Side-chain swaps in a minibinder against a Duncaniella DUF3791 protein

A methionine on one of the target's helices lay between two helices of the binder, touched by both. The target was a DUF3791 domain-containing protein from an uncultured Duncaniella species, and the binder had 78 residues. All structures and binding effects described here were inferred by computation, not observed.

Target sequence: MKEEIDPHTGEKWIELSKEEIKMGFLALCVEALAEIEGCDYTDMFNRMEAADITEGYILKHYEPIHTQSWENVIKELKELLAKRESK

Starting binder sequence: SKSREIVLRALKIYHDLKEDARKNGPVPIVVRLDDDGSIEEIYLNQLDEYLKDMSSDERRRVEENIFLAILRRIKAQQ

Structure prediction before any mutation:
């Protein structure tokens, strides 16, 4: 494996796995929804997890979701959360 | 689950950095843009101003790279 040094920090560059990159996107989605809804990020994560949006939607369908416009992603996440919480 | 632990830790670090910059003055976070390896210093207390003229997709890309930088730091501590 090629290990590179981060030229800005002088530290070894740490390559992220595909799964870790998806976790970065998931964190972004949680933060964005928390800001829109005006709730704490922990509460938002718990709501999304309980609605199976974290693993069952965002991570499961990462590639097609990640290619959509951000406005579309946010719209769909808000609608899905509302739909699944009203069950 | 492992995704829960990692994501919540990344979010905690993100918010701690924003709070620290607000209390102690501007502290940059360093992000690597993904297309050519260029490095940017982003001041989280000025993030809204930094992003103000960007499209939603450009803003999302910058913020996504902030989380990726945080995740690299988490991984490096292991």
């Amino acid at each position: 494996m090629k290990e590179e040094i981060d030229p800005h920090t002088g530290e070894k560059w740490i390559e992220l796995s595909k799964e870790e990159i998806k976790m970065g996107f998931l964190a972004l989605c949680v933060e964005a929804l928390a800001e829109i809804e005006g709730c704490d990020y922990t509460d938002m994560f718990n709501r999304m997890e309980a609605a199976d949006i974290t693993e069952g939607y965002i991570l499961k369908h990462y590639e097609p979701i990640h290619t959509q416009s951000w406005e579309n992603v946010i719209k769909e996440l808000k609608e899905l959360l509302a739909k699944r919480e009203s069950k | 689950s492992k995704s829960r632990e990692i994501v919540l830790r990344a979010l905690k670090i993100y918010h701690d950095l924003k709070e620290d910059a607000r209390k102690n003055g501007p502290v940059p976070i360093v992000v690597r843009l993904d297309d050519d390896g260029s490095i940017e210093e982003i001041y989280l207390n000025q993030l809204d101003e930094y992003l103000k003229d960007m499209s939603s997709d450009e803003r999302r890309r910058v913020e996504e790279n902030i989380f990726l930088a945080i995740l690299r730091r988490i991984k490096a501590q292991q």

That methionine was the target's M23, met by the binder's first and third helices. Each design was built on the best one so far, called the template, and compared with it. Swaps always refer to binder residues.

The first design combined I6→E, in the first helix, with N45→D, in a loop. I6 had rested on target M23, while N45 had no lasting contact. The predicted binding call was no change. The glutamate only grazed M23, suggesting that a hydrophobic residue was dispensable here. The starting binder remained the template.

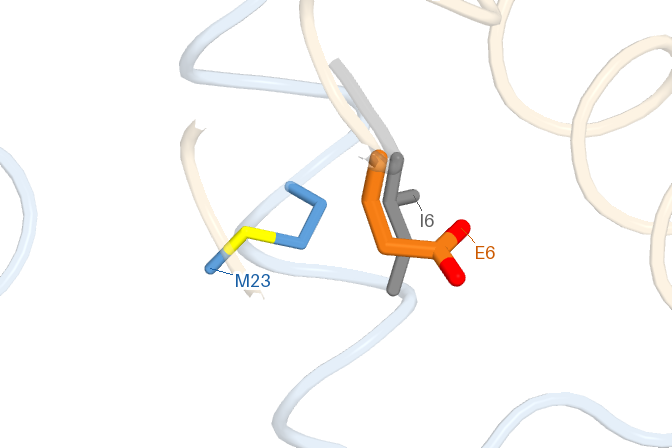
I6→E beside target M23, with the old side chain gray, the new one orange and target residues blue. Each close-up shows one of several predicted models, with close polar atoms joined by dashes; only those that persist from model to model count as bonds in the text.

The next design joined S3→T and I6→E with V30→D on the first strand. S3 had touched target M23 and hydrogen-bonded to E55, I6 had touched M23, and V30 had lain against target H8. Incorporating these swaps was predicted to boost affinity, and all three entered the template. T3 kept the hydrogen bond and also packed against E55, plausibly through its added methyl group. D30 touched target H8 and D6, despite sharing the latter's charge. Since I6→E had appeared neutral, T3 or D30 seemed the likelier source.

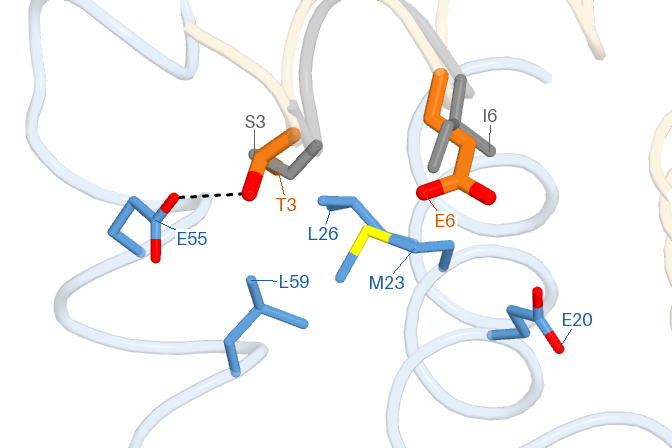
S3→T and I6→E near target E20, M23, L26, E55 and L59.

V7→S was paired with E41→Q on the second strand. V7 had nestled among target M23, L26, A27 and F45, whereas E41 had only brushed H8. The pair rendered the binder far less potent in the prediction. Serine retained only F45, and Q41 made no lasting contact. A small polar group probably left this hydrophobic hollow poorly filled.

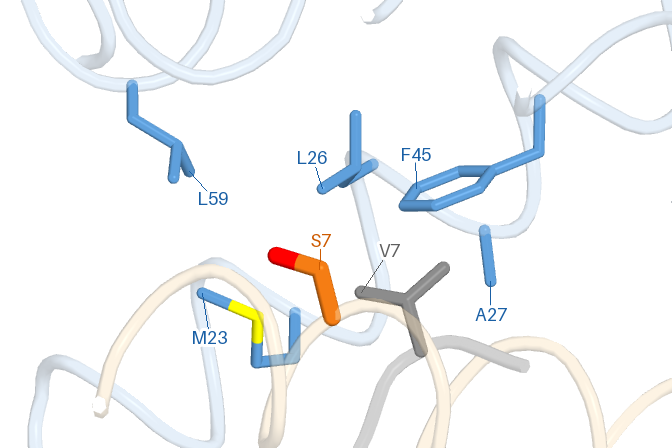
V7→S among target M23, L26, A27, F45 and L59.

L8→W came with P28→L. L8 had lain against target Y41 and F45, and P28, on the first strand, had no regular partner. The computed verdict was severe impairment. Tryptophan met the same aromatics and L28 skimmed target H8, but binder T3 lost its contacts. The bulky indole may have displaced the helix, or removing proline may have disturbed the strand.

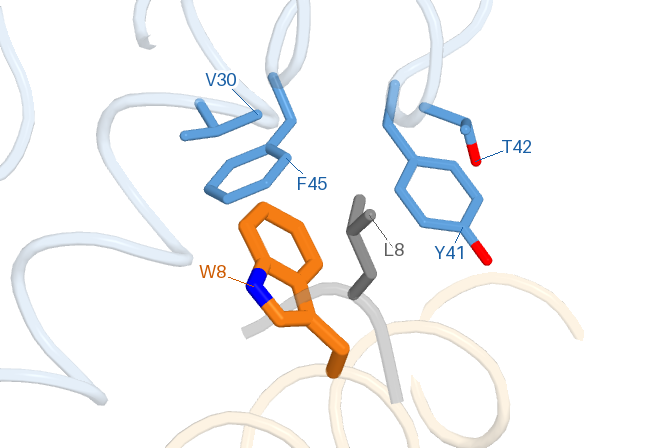
L8→W beside target V30, Y41, T42 and F45.

Another design carried L11→Y, K12→R and D57→Y. L11 had sat among target A27, V30, E31 and Y41, and K12 had grazed Y41. D57, in the third helix, had hydrogen-bonded to the backbone of target W70. The predicted call was a large loss. Y11 no longer reached A27 or V30, R12 merely brushed target T42, and Y57 lost the hydrogen bond. Tyrosine was perhaps too large for the leucine's recess, although the missing bond could also have mattered.

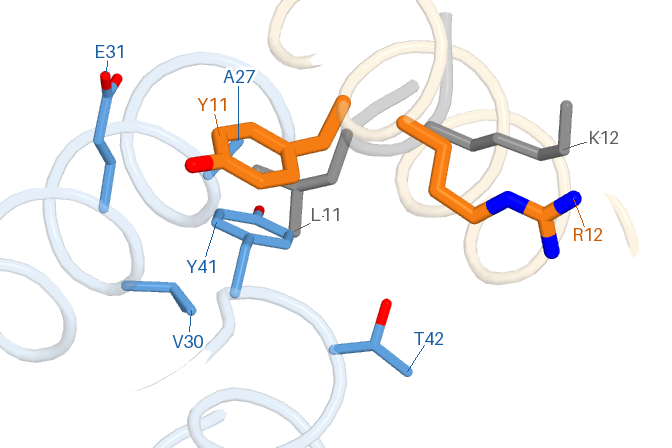
L11→Y and K12→R near target A27, V30, E31, Y41 and T42.

D35→E altered a loop residue without lasting contacts, and E63→L a third-helix residue that just reached target L28. Incorporating both was expected to raise affinity, and both were carried forward. Neither made a new contact, although binder I39 gained packing on target D6 and a backbone hydrogen bond to H8. Removing a charge beside a leucine may have helped, but the contacts did not clearly explain the gain.

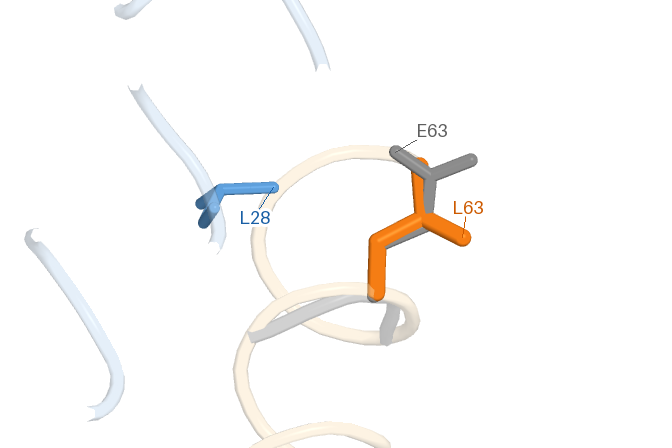
E63→L beside target L28.

K12→M, H15→R and L63→F followed. K12 had grazed target Y41, H15 had hydrogen-bonded to E31 and leaned on Y41, and L63 had grazed L28. The modelled binder was about as potent as the template. R15 formed a salt bridge with E31 and kept Y41, while the other two remained peripheral. Either polar partner apparently suited E31.

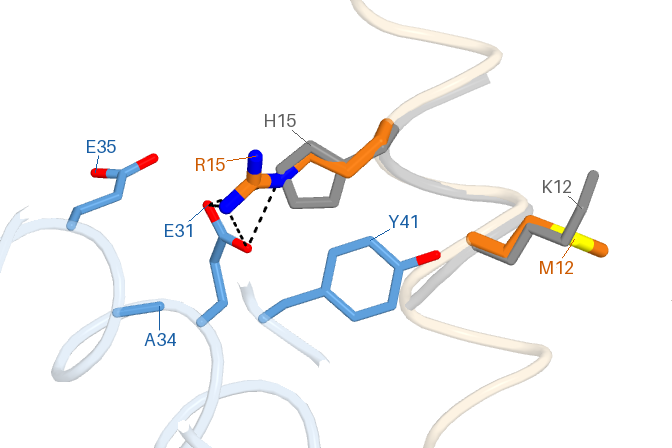
H15→R and K12→M near target E31, A34, E35 and Y41.

L8→S was combined with R72→Y in the third helix. L8 had covered target Y41 and F45, and R72 had lain along W13, I14 and L16. The predicted verdict was impairment. Y72 kept those partners and added target E15, but serine lost Y41 and scarcely reached F45. Uncovering the aromatic pair was the likelier cause.

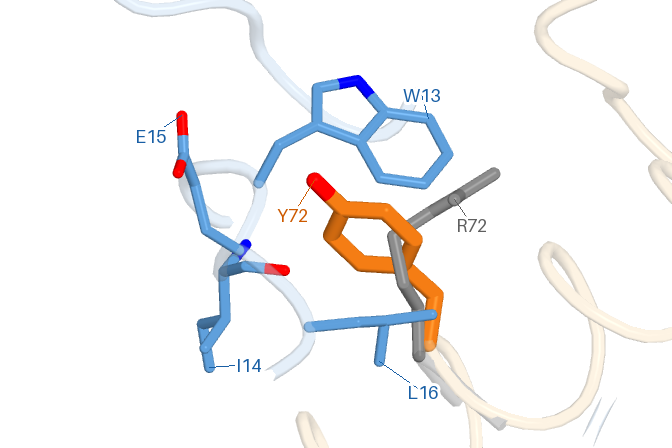
R72→Y against target W13, I14, E15 and L16.

The next swaps were K18→F, I39→K and E64→H. K18 had brushed target E35. The loop residue I39 had touched target E4, D6, P7 and W13, with a backbone hydrogen bond to H8. E64 had packed on target F25 and L28 and hydrogen-bonded to H66. The computed call was a heavy loss. F18 had no lasting partner, K39 kept only W13, and H64 shifted to target I21, G24 and F25. Weakening the hold on both the target's N-terminal loop and H66 probably contributed.

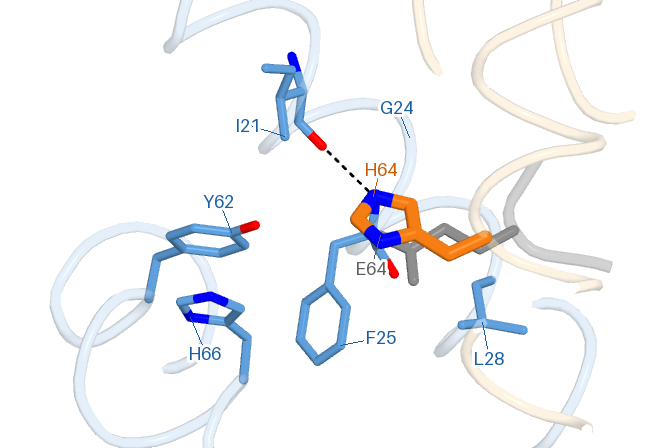
E64→H among target I21, G24, F25, L28, Y62 and H66.

L8→I and D30→E were tried together. L8 had contacted target Y41 and F45, and D30 target D6 and H8. Incorporating them was predicted to leave affinity essentially unaltered. Both kept their partners, I8 adding target T42 and E30 adding T9. Similar chemistry presumably sufficed at each site.

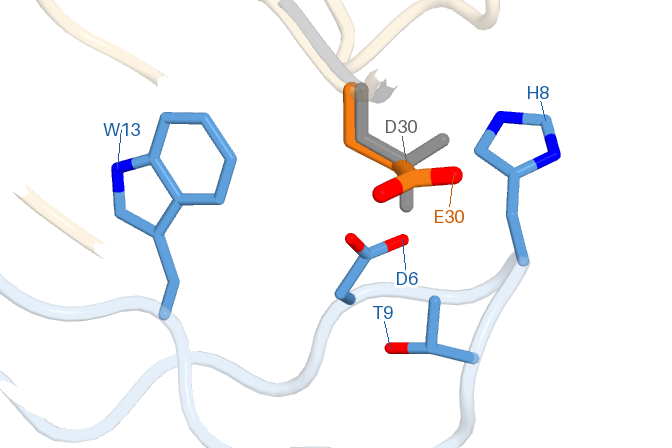
D30→E near target D6, H8, T9 and W13.

R60→L accompanied L63→F. R60, in the third helix, had hydrogen-bonded to target H66 and rested on W70, while L63 had grazed L28. The pair left the binder about equally potent in the model. L60 gave up the hydrogen bonds but touched target L28 and W70, and F63 stayed marginal. Hydrophobic packing may have offset the lost bonds.

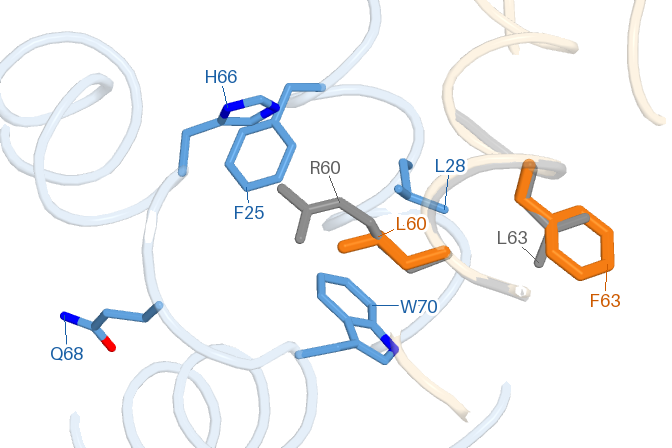
R60→L and L63→F near target F25, L28, H66, Q68 and W70.

L11→I was then paired with R60→Y. L11 had contacted target A27, V30, E31 and Y41, and R60 had engaged H66 and W70. The predicted verdict was no change. Isoleucine retained A27 and V30, unlike the earlier tyrosine, along with Y41, suggesting that a compact aliphatic residue fitted there. Y60 met target L28 and W70, as leucine had.

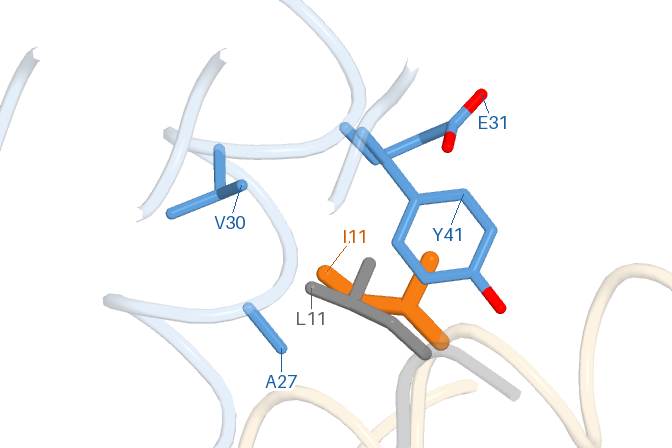
L11→I among target A27, V30, E31 and Y41.

E6→K and L63→T came next. E6 had touched target M23 near the like-charged E20, and L63 had skimmed L28. The computed call was neutral. K6 formed a salt bridge with E20 and T63 packed on L28, while binder T3 lost its bond to target E55. Charge pairing at this probably exposed edge seemed worth little, or was cancelled by that loss.

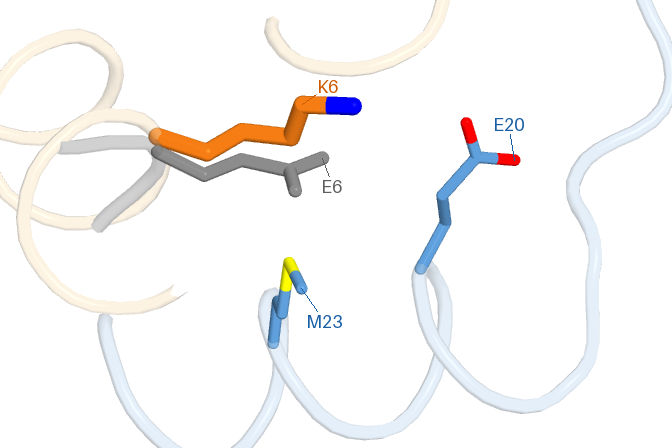
E6→K beside target E20 and M23.

L71→F and K75→R changed the third helix. L71 had packed on target L16 and M23. K75 had touched target I14, bonded to the E15 backbone and formed a salt bridge with E20. Incorporating both was not expected to alter affinity appreciably. F71 added target G24, and R75 kept I14 and the salt bridge without the backbone bond. Preserving hydrophobic character and positive charge was apparently enough.

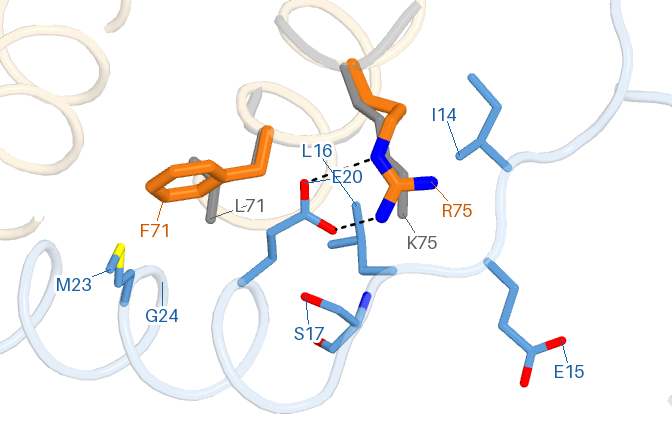
K75→R and L71→F near target I14, E15, L16, E20, M23 and G24.

T3→I was introduced with N45→D and Q46→R. T3 had touched target M23 and hydrogen-bonded to E55, whereas neither loop residue had lasting contacts. The modelled binder was much less potent. I3 packed on target M23, E55 and L59 but had no hydroxyl to offer the glutamate. The swapped loop residues stayed clear of the target, though binder I39 lost contacts with target P7 and H8, so an indirect effect was also possible.

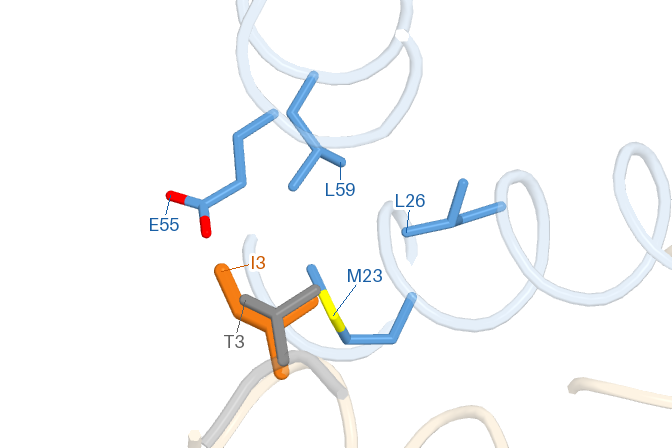
T3→I among target M23, L26, E55 and L59.

T3→I and N45→D were also combined with E6→I. T3 had bonded to target E55, both T3 and E6 had touched M23, and N45 had stood apart. The predicted verdict was impairment. Both isoleucines met M23, and I3 again touched E55 and L59 without a hydrogen bond. Because exchanges at positions 6 and 45 had looked neutral in the first design, suspicion fell on placing isoleucine against the target's carboxylate.

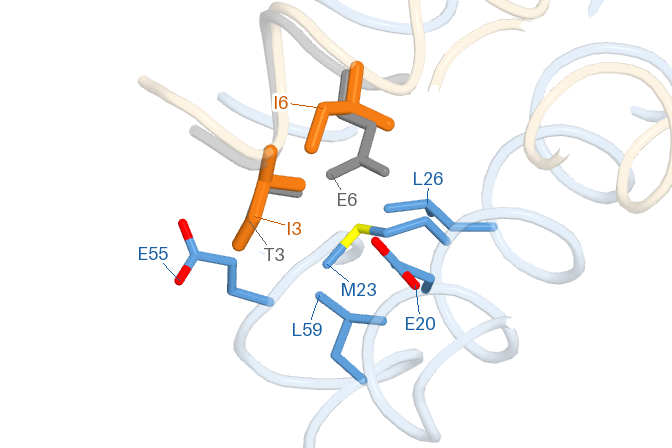
T3→I and E6→I near target E20, M23, L26, E55 and L59.

E40→S, on the second strand, was paired with F67→I, in the third helix. E40 had brushed target H8, and F67 had spanned G24, A27, L28 and E31. The computed call was a loss. S40 had no lasting contact, and I67 no longer reached E31. A flat ring probably covered this helix face better than a shorter, branched chain.

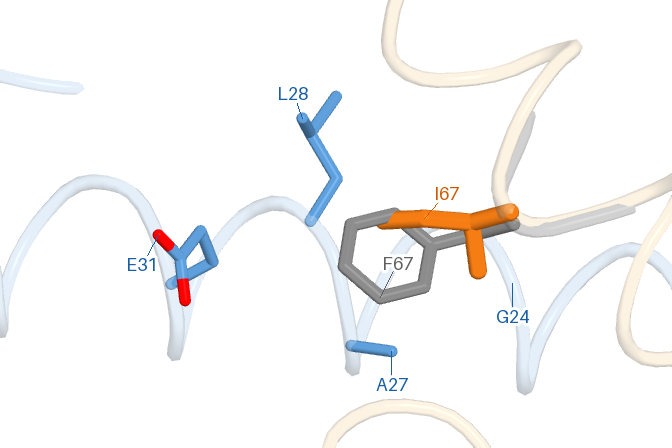
F67→I against target G24, A27, L28 and E31.

V7→I came with L68→A. V7 had contacted target M23, L26, A27 and F45, and L68, in the third helix, had covered L16 and I21. Incorporating both was predicted to reduce affinity sharply. I7 kept the valine's partners, while alanine lost I21 and hardly reached L16. The vacated hydrophobic patch was a plausible cause, although crowding by I7 could not be excluded.

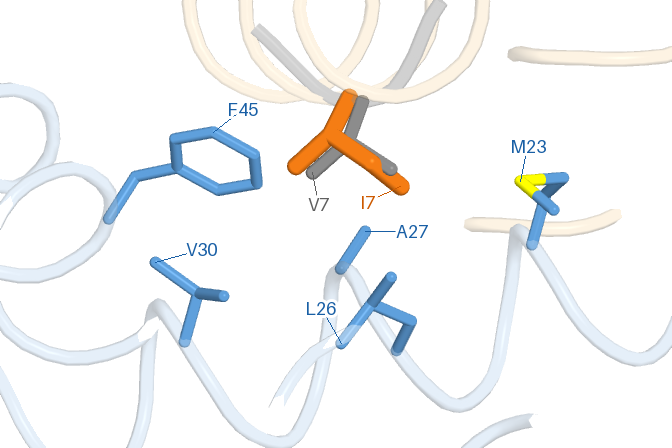
V7→I among target M23, L26, A27, V30 and F45.

The best design overall was therefore the template carrying S3→T, I6→E, V30→D, D35→E and E63→L. It was predicted to bind far better than the starting binder, with a confidently modelled interface.

Final binder sequence: SKTREEVLRALKIYHDLKEDARKNGPVPIDVRLDEDGSIEEIYLNQLDEYLKDMSSDERRRVLENIFLAILRRIKAQQ

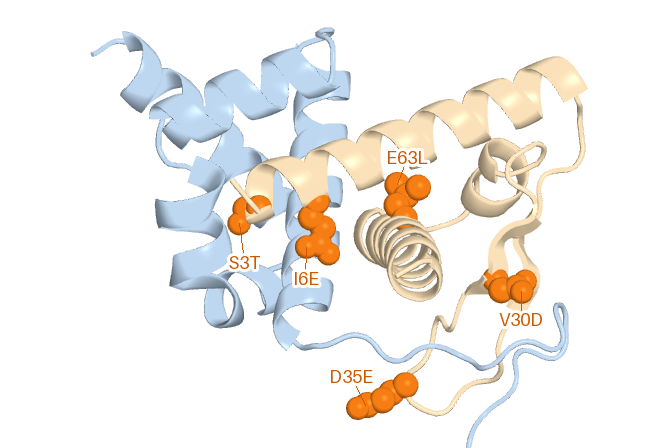
The whole final complex, with the target pale blue, the binder pale orange and side chains differing from the start as orange spheres.

Although no swap was tested alone, the predictions favored a closely fitted hydrophobic core. On the binder's first helix, this meant valine at 7 against target M23, L26, A27 and F45, and leucine or isoleucine at 8 and 11 around target Y41. On the third, it meant phenylalanine at 67 across target G24 to E31, leucine at 68 on L16 and I21, and leucine or phenylalanine at 71.

Around that core, the predictions favored threonine at binder position 3 for target E55, histidine or arginine at 15 for E31, and a positive charge at 75 for E20. They also supported retaining binder I39, D57 and E64, while positions 6, 60 and 63 accepted varied chemistry. The swaps to avoid, on this evidence, were those that shrank core residues, forced large rings into positions 8 or 11, or placed isoleucine at position 3.